The outer-membrane lipoprotein LolB poses a problem of mixed chemistry. At the site considered here, helices rich in leucine and alanine lie beside charged and amide side chains, so a binder must cover hydrocarbon while accommodating groups that are costly to take out of water.

The target sequence is: MQASLRTAARLSRLCLAAALLAACASLPPEGGEQAQREPLYLQRAALLQHVDAWALEGRLAVSDDRDGGSGSFRWRNGAGDSRMDFHGALGRGAWRLDADERGAELVFADGTTHRAATVGALVREQLGWSVPIEALDWWVRGLAAPGAVQQRSLDPQGRLSDLQQDGWLIEYGRYGSVGDVTMPFRMTARQDDRTVKIAVKKWRLSRQNDPQD

The starting design, a three-helix minibinder of 94 residues, is: SSEELRRKAEEIVEKAAREFGEKILELPEESEKRVGKPLSYAEAVLVKEMFRSFYRAARSAISEAKSLEDLERMIKKQADLYLSIARSFLRGWR

The predicted pose of the binder on its target:
């Protein structure tokens, strides 16, 4: 039967198109200046898709229902690996978190080591973070994470000014040029009395055919 | 006849959304043929986002358009823009 594979491909495409339409039918209309800025947002997102690896250096402040901490922060992502380094004032409260497809490891300055299957489990259990770290990966770059977005607002250049996602409110400050794209240098994520603030001093982006400075 | 015009405008938008959906979903299949690799998760997310953004813009155009002809012109311009963006990030087009 010569129609089997072509018919299956056509049916799959029709099913996907129907699913997209069904998902959008429940969305409220978006008009005015925000709708006109959406293509610019998507163009920036497309440029960032071609980034193989990124790194930031700056400061992190995290506060939760009881306590908080702040200090210098480095975060690197790429090649299937990620690493976060944190150093509080005078080196106190230092930790390093390494992760790959096999799992995650958190090491404190005193040598205490914790392992888990995911970064999320480690940051939640050992650092007390409520922010969804998988989403923070996107948010820090000025992107909505995969999944439903409750609301977002775009500046005249199509960059996120604010985002409501996963029950968090994310607000963006200054953007700066990094190669041919702009990146946020200030980000605050809030949920109830929980806050994550990242102030970036330097971004590095690595691309397949245009190494970042 | 104001209600009649709105009903026709909504039919125009729904038809355009179906046509756009078919076109935007063909691009991933063509990219996979040319590159020989499946669409990445990030690419799939962006395609879905482009459809959502197009649909909302097209619905918004109902209240901004001066006529049904103007509405069709606005929607076509929007569709061309979003397809151009999709081609810019899918491998195998450039």
């Amino acid at each position: 039967m010569q129609a089997s594979l072509r018919t299956a491909a056509r049916l799959s495409r029709l099913c996907l198109a129907a699913a997209l339409l069904a998902a959008c039918a429940s969305l409220p209309p978006e008009g005015g200046e925000q709708a006109q800025r959406e293509p610019l947002y998507l163009q920036r997102a497309a440029l960032l898709q071609h980034v193989d690896a990124w790194a930031l250096e700056g400061r992190l402040a995290v506060s939760d229902d009881r306590d908080g901490g702040s200090g210098s922060f480095r975060w690197r992502n790429g090649a299937g690996d990620s690493r976060m380094d944190f150093h509080g004032a005078l080196g106190r409260g230092a930790w390093r978190l390494d992760a790959d497809e096999r799992g995650a490891e958190l090491v404190f300055a005193d040598g205490t080591t914790h392992r888990a299957a995911t970064v999320g489990a480690l940051v939640r259990e050992q650092l007390g973070w409520s922010v969804p770290i998988e989403a923070l990966d996107w948010w820090v770059r000025g992107l909505a994470a995969p999944g439903a977005v409750q609301q977002r607002s775009l500046d005249p250049q199509g960059r996120l000014s604010d985002l409501q996602q996963d029950g968090w409110l994310i607000e963006y400050g200054r953007y700066g040029s990094v190669g041919d794209v702009t990146m946020p240098f200030r980000m605050t994520a809030r949920q109830d009395d929980r806050t994550v603030k990242i102030a970036v001093k330097k971004w590095r982006l690595s691309r397949q055919n245009d190494p970042q400075d | 006849s104001s209600e009649e015009l709105r009903r026709k405008a909504e039919e125009i938008v729904e038809k355009a959304a179906r046509e756009f959906g078919e076109k935007i979903l063909e691009l991933p299949e063509e990219s996979e043929k040319r590159v020989g690799k499946p669409l990445s998760y990030a690419e799939a997310v962006l395609v879905k986002e482009m459809f959502r953004s197009f649909y909302r813009a097209a619905r918004s155009a109902i209240s901004e358009a001066k006529s049904l002809e103007d509405l069709e012109r606005m929607i076509k311009k929007q569709a061309d823009l979003y397809l151009s963006i999709a081609r810019s990030f899918l491998r195998g087009w450039r």

All structures and binding effects described here are computed, and none is measured. Each round ranks a variant against the reference, the best design so far, and its replacements are carried forward only if it ranks higher. Residues belong to the binder unless assigned to the target.

## Round 1: S53K and F89N

The S53K/F89N form is predicted to grip LolB less tightly than the start. On helix 3, Phe89 rests against target Ala46, while Ser53 on helix 2 grazes target Glu38 and Leu42. The variant cannot be placed reliably, so either the lost ring or the longer, charged lysine could be responsible.

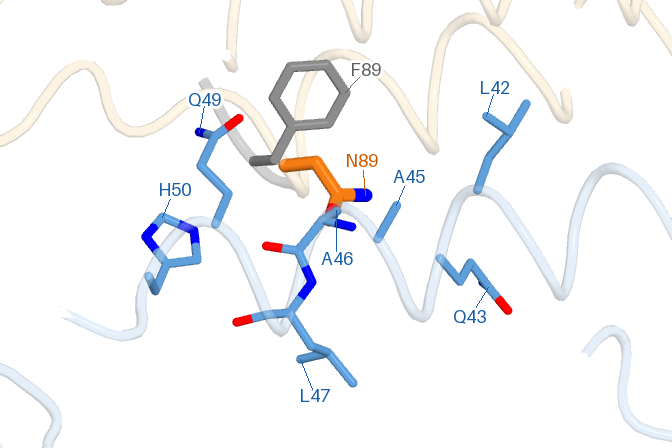
F89N is overlaid on the earlier pose, with the old side chain gray, the new one orange, and target residues including Ala46 and His50 blue. These views use one predicted model apiece and draw its polar contacts as dashes; some don't hold up in repeat predictions, and the text doesn't count them.

## Round 2: G21A and P28V

The G21A/P28V variant is judged far better in predicted binding and becomes the reference. Unlike glycine, Ala21 reaches target Ala17, while neither proline nor valine at 28 makes a lasting contact here. Both replacements may also steady helix 1, since glycine is flexible and proline lacks a backbone hydrogen-bond donor. Their contributions cannot be separated.

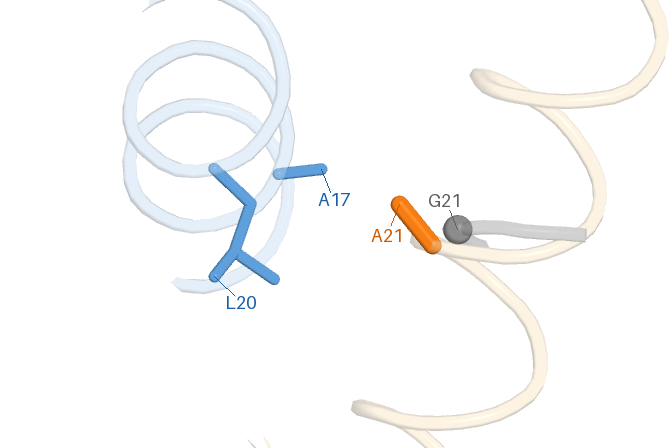
G21A is shown with target Ala17 and Leu20.

## Round 3: R52E

The R52E variant is expected to bind far more tightly and is carried forward. Arg52 on helix 2 lies against target Cys24 and Leu27, whereas Glu52 meets target Ala23 in a shifted pose. Arg56 gains a salt bridge to target Glu38, and packing on target Leu21 is lost. Removing the long cation plausibly lets the helix settle more favorably.

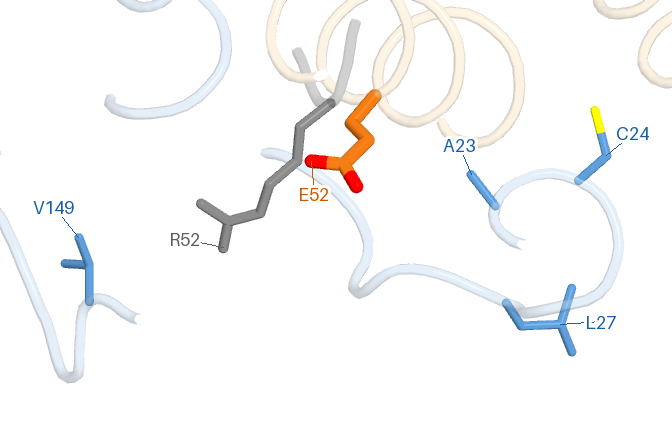
R52E is shown with target Ala23, Cys24 and Leu27.

## Round 4: E43T and V47W

E43T with V47W gives a predicted far worse binder. Thr43 loses glutamate's marginal contact with target Gln49. Trp47 meets target Leu16 as valine does, but neighboring Leu46 leaves target Ala45 and Ala46, suggesting that the bulky indole may displace helix 2.

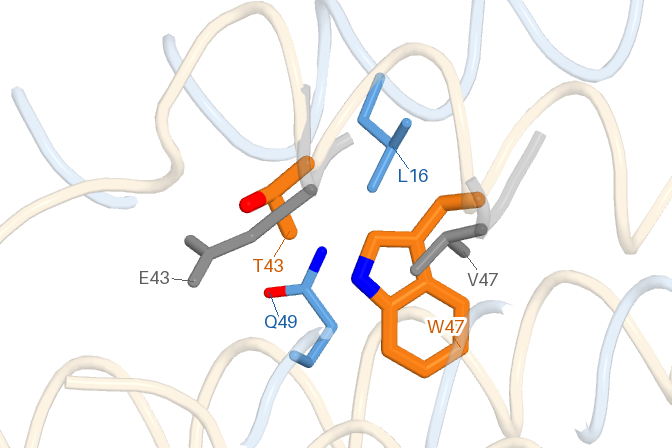
V47W and E43T are shown with target Leu16 and Gln49.

## Round 5: L46E and L81F

The L46E/L81F form has a far weaker modelled grip. In the reference, Leu46 covers target Ala45, Ala46 and Gln49, and Leu81 meets target Pro39. No dependable pose emerges for the variant. Burying a carboxylate against alanines is a likely penalty, although crowding by Phe81 may contribute.

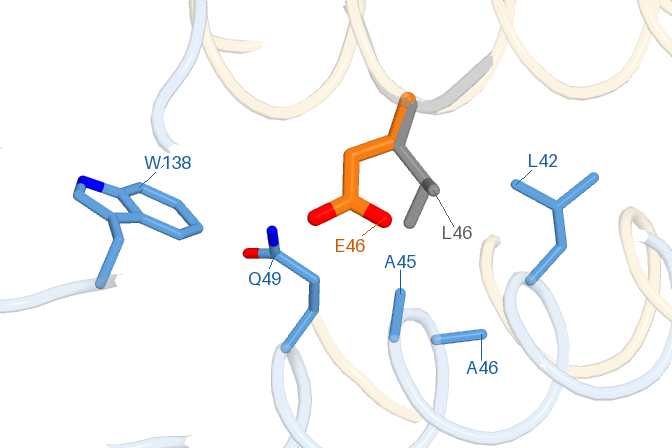
L46E is overlaid on the earlier pose beside target Ala45, Ala46 and Gln49.

## Round 6: L39F and A44I

Computed binding for L39F/A44I is about equivalent, and the reference stands. In a loop, Phe39 just reaches target Ser12, where leucine has no regular partner. Ile44 skims target Ser12 as well as the target Leu16 that alanine already brushes. The added hydrocarbon apparently buries little surface.

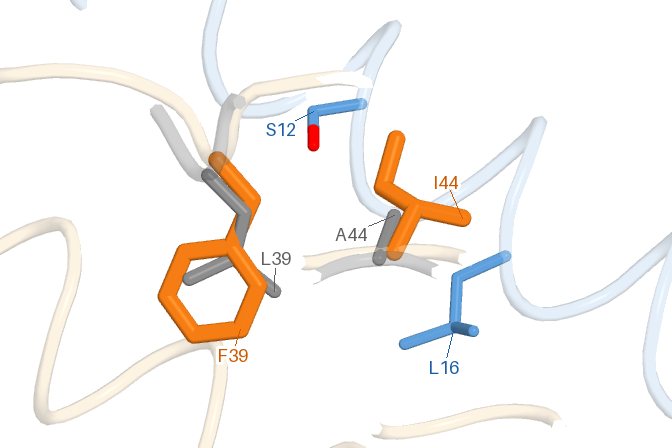
A44I and L39F are shown with target Ser12 and Leu16.

## Round 7: K48L and W93R

The K48L/W93R variant is expected to bind more tightly and becomes the reference. Lys48 touches target Ala19, while Leu48 also covers target Leu20, a sensible match for this nonpolar patch. Near the C terminus, Arg93 preserves tryptophan's contact with target His50. Backbone hydrogen bonds also form from Ala42 to target Gln49 and from Phe89 to target His50. Either replacement could underlie the gain.

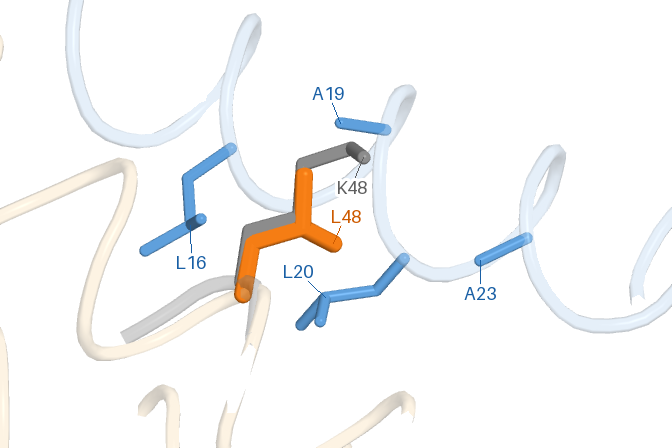
K48L is shown with target Leu16, Ala19, Leu20 and Ala23.

## Round 8: F89Y

F89Y is predicted to be roughly neutral and is not kept. Both rings lie against target Ala46, Gln49 and His50. Tyrosine adds a hydrogen bond to target Gln49, but Ala42 loses its own bond to that residue, so the two changes may cancel.

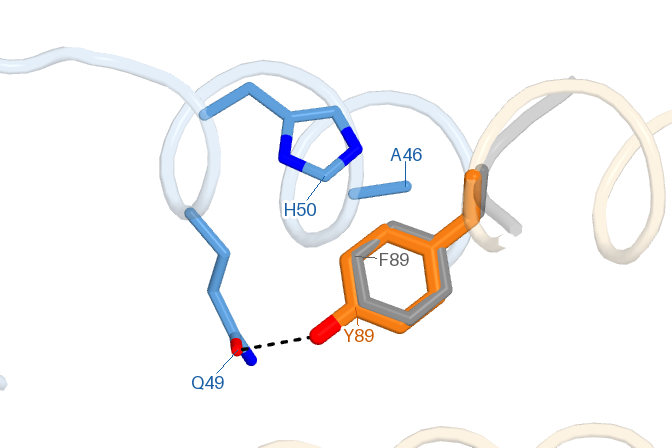
F89Y is shown with target Ala46, Gln49 and His50.

## Round 9: A21Q and F89T

The A21Q/F89T form is modelled to hold LolB far less tightly. Gln21 retains alanine's contact with target Leu20, but Thr89 only grazes target Ala46 and His50, which phenylalanine covers. Lost aromatic packing is a likely cause, though an amide beside leucine may also be unfavorable.

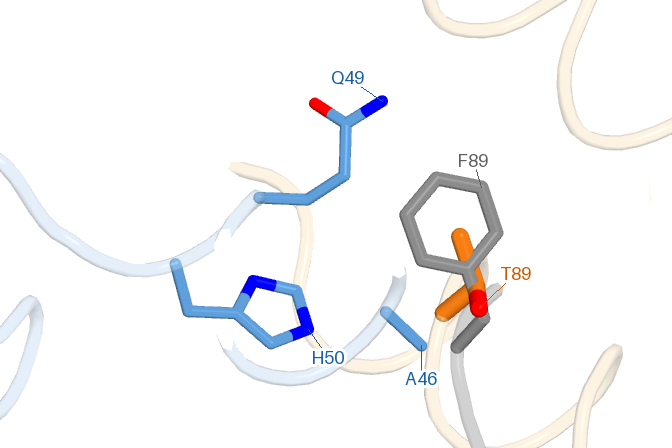
F89T is shown with target Ala46, Gln49 and His50.

## Round 10: I85R and R93K

Predicted binding for I85R/R93K is far worse. In the reference, Ile85 on helix 3 fits among target Pro39, Leu42 and Gln43, and Arg93 meets target His50. The variant's placement is uncertain, but putting a charge into the isoleucine's largely nonpolar seat seems more disruptive than exchanging two cations.

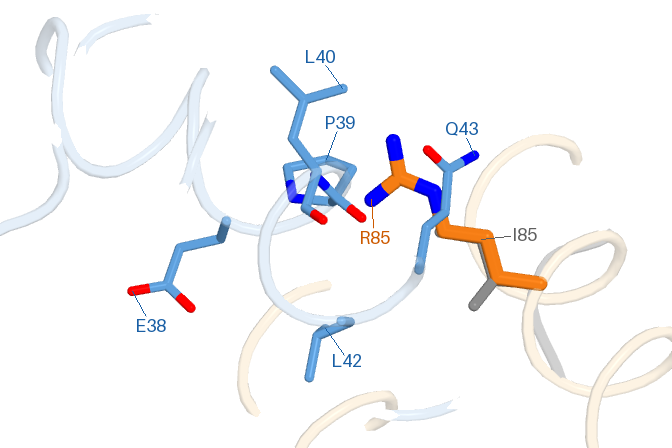
I85R is overlaid on the earlier pose beside target Pro39, Leu42 and Gln43.

## Round 11: A42Y and R94T

The A42Y/R94T variant is expected to bind less tightly. Early in helix 2, Tyr42 keeps alanine's contact with target Trp138 and adds target Pro146, but loses the backbone hydrogen bond to target Gln49. Leu46 and Ile85 also lose some packing, perhaps to make room for the ring. Terminal Thr94, like arginine, scarcely reaches LolB.

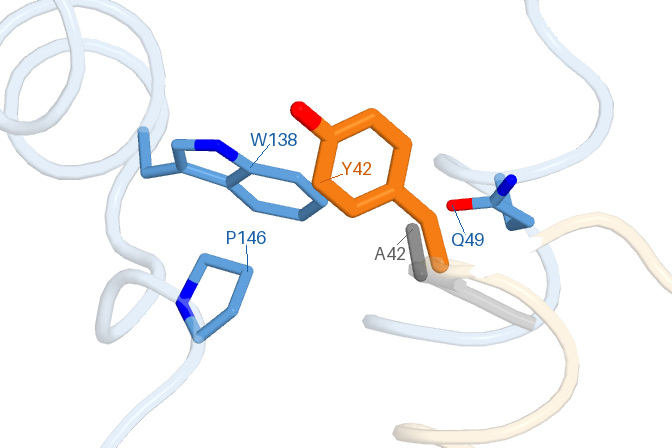
A42Y is shown with target Gln49, Trp138 and Pro146.

## Round 12: P38R and S60Q

P38R with S60Q is computed to make little difference. Before and after, loop position 38 only brushes target Ser12, and position 60 on helix 2 skims target Glu30 and Gly31. Both seem too peripheral for longer polar side chains to help.

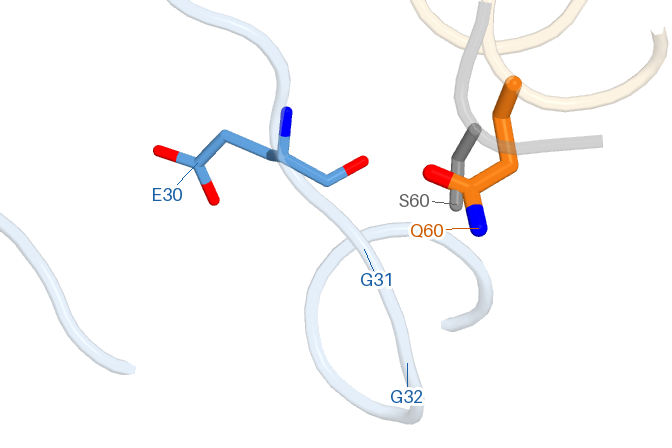
S60Q is shown with target Glu30, Gly31 and Gly32.

## Round 13: E32P and R94W

The E32P/R94W form is predicted to grip far less tightly. Pro32 gives up glutamate's salt bridge to target Arg13, while Trp94 remains as loosely engaged as arginine. Neighboring contacts along helix 1 rearrange, with Glu29 taking over the salt bridge, which is consistent with proline distorting the helix.

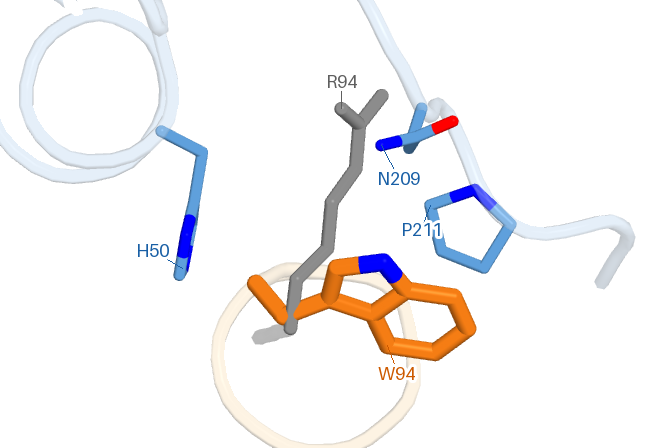
R94W is shown with target His50, Asn209 and Pro211, the old binder overlaid on the new pose.

## Round 14: E52I and R94Y

Modelled binding for E52I/R94Y is about level with the reference. Ile52 keeps glutamate's contact with target Leu27 and adds target Ala23. Tyr94 replaces a glancing contact with a hydrogen bond to target Asp52, but packing lost by Leu25, Val28 and Phe51 may offset these gains. Position 52 apparently need not be acidic.

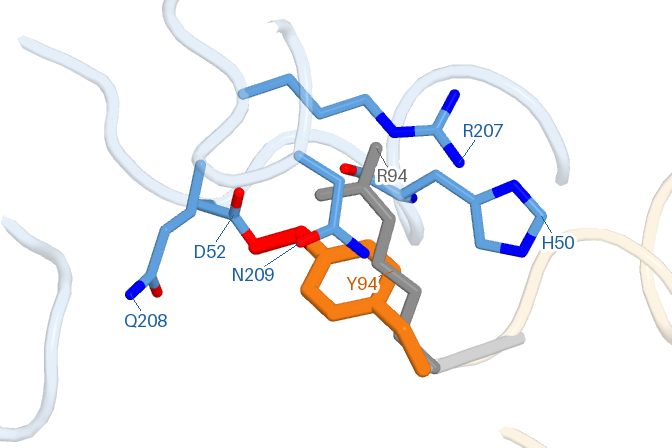
R94Y is shown with target Asp52, Gln208 and Asn209.

## Round 15: E32A and F51Y

The E32A/F51Y variant is expected to bind about as well as the reference. Ala32 trades the salt bridge for packing on target Ala9, suggesting that this ion pair is dispensable. Tyr51 retains phenylalanine's contacts with target Leu20 and Cys24, though it leaves target Ala23.

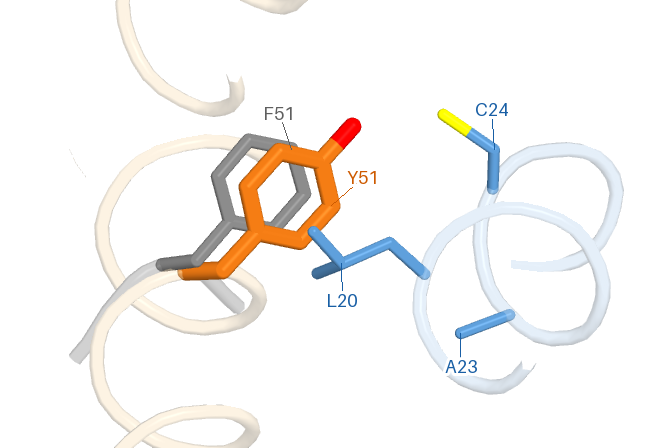
F51Y is shown with target Leu20, Ala23 and Cys24.

## Round 16: A21V and L46F

A21V with L46F is predicted to be about neutral. Val21 meets target Leu20 as alanine does. Phe46 keeps leucine's contact with target Ala45 but exchanges target Ala46 and Gln49 for target Leu42. Both positions appear to accept larger nonpolar groups, with no net benefit from the pair.

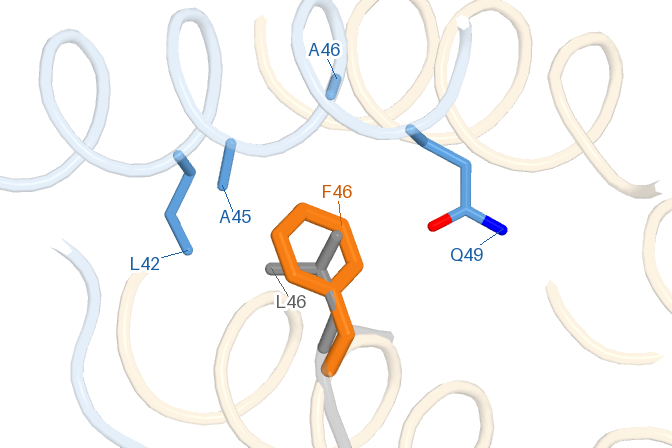
L46F is shown with target Leu42, Ala45, Ala46 and Gln49.

## Round 17: R94H

The R94H form has essentially the same computed grip as the reference. Arg94 grazes target Gln208 and Asn209, whereas His94 hydrogen-bonds to target Asp52. At a chain end, such a bond may only just repay the cost of shedding water and restricting motion.

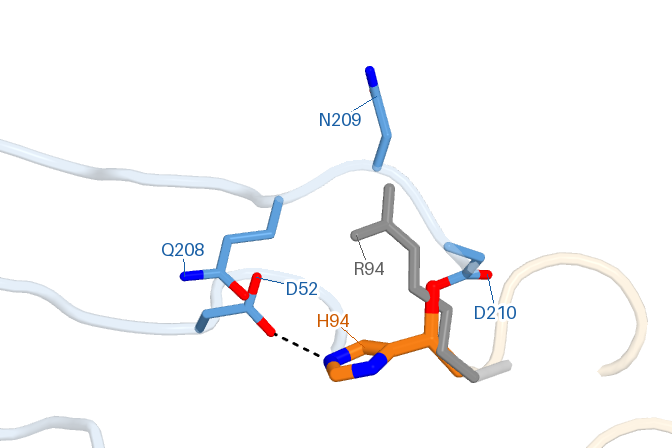
R94H is shown with target Asp52, Gln208 and Asn209.

## Round 18: V47Y and R93N

The V47Y/R93N variant is judged far worse in predicted binding. Tyr47, like valine in this reference, hardly reaches target Leu16, and Asn93 loses arginine's contact with target His50. Leu46 leaves target Ala45 and Ala46 as in round 4, again casting suspicion on bulk at 47, although neither round isolates it.

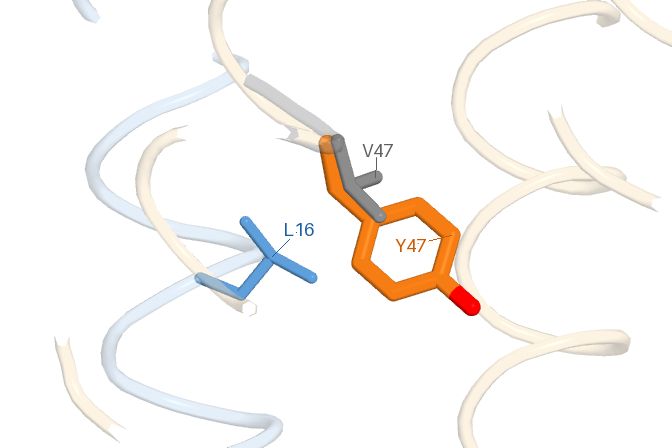
V47Y is shown with target Leu16.

## What LolB asks of a binder

The highest-ranked design is that of round 7, which carries G21A, P28V, K48L, R52E and W93R. It has a confidently modelled interface and is predicted to bind far better than the start.

Its sequence is: SSEELRRKAEEIVEKAAREFAEKILELVEESEKRVGKPLSYAEAVLVLEMFESFYRAARSAISEAKSLEDLERMIKKQADLYLSIARSFLRGRR

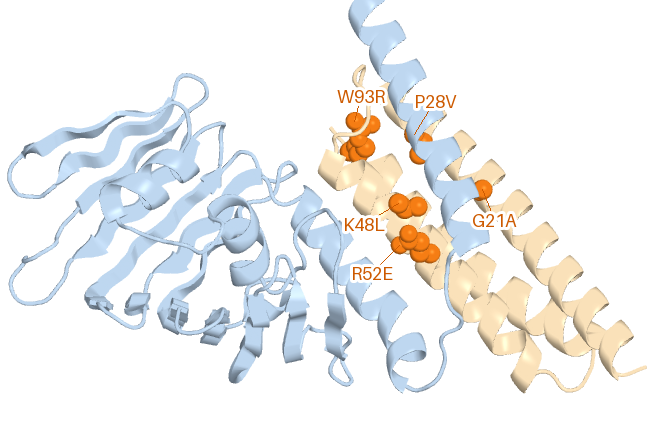
The final complex shows the target in pale blue and the binder in pale orange, with side chains that differ from the start as orange spheres.

The predictions favor nonpolar packing against two target helices. Ala21, Leu25, Val28, Leu48, Phe51 and Tyr55 cover the target stretch from Leu16 to Cys24. Leu46, Met50, Leu81, Tyr82, Ile85 and Phe89 cover the target stretch from Pro39 to His50. The better-ranked designs have alanine or valine at 21, alanine at 42, leucine or phenylalanine at 46, isoleucine at 85, and phenylalanine or tyrosine at 51 and 89. At 52, glutamate is preferred to arginine and isoleucine appears acceptable, while 93 seems to suit a side chain large enough to reach target His50.

Polar links from Ser53 to target Glu38 and from Arg56 to target Glu30 accompany this packing, but extra hydrogen bonds at 89 or 94 bring no predicted gain. On the less certain evidence of paired replacements, the predictions favor avoiding charge at 46 and 85, small polar residues at 89, large rings at 42 and 47, and proline within helix 1.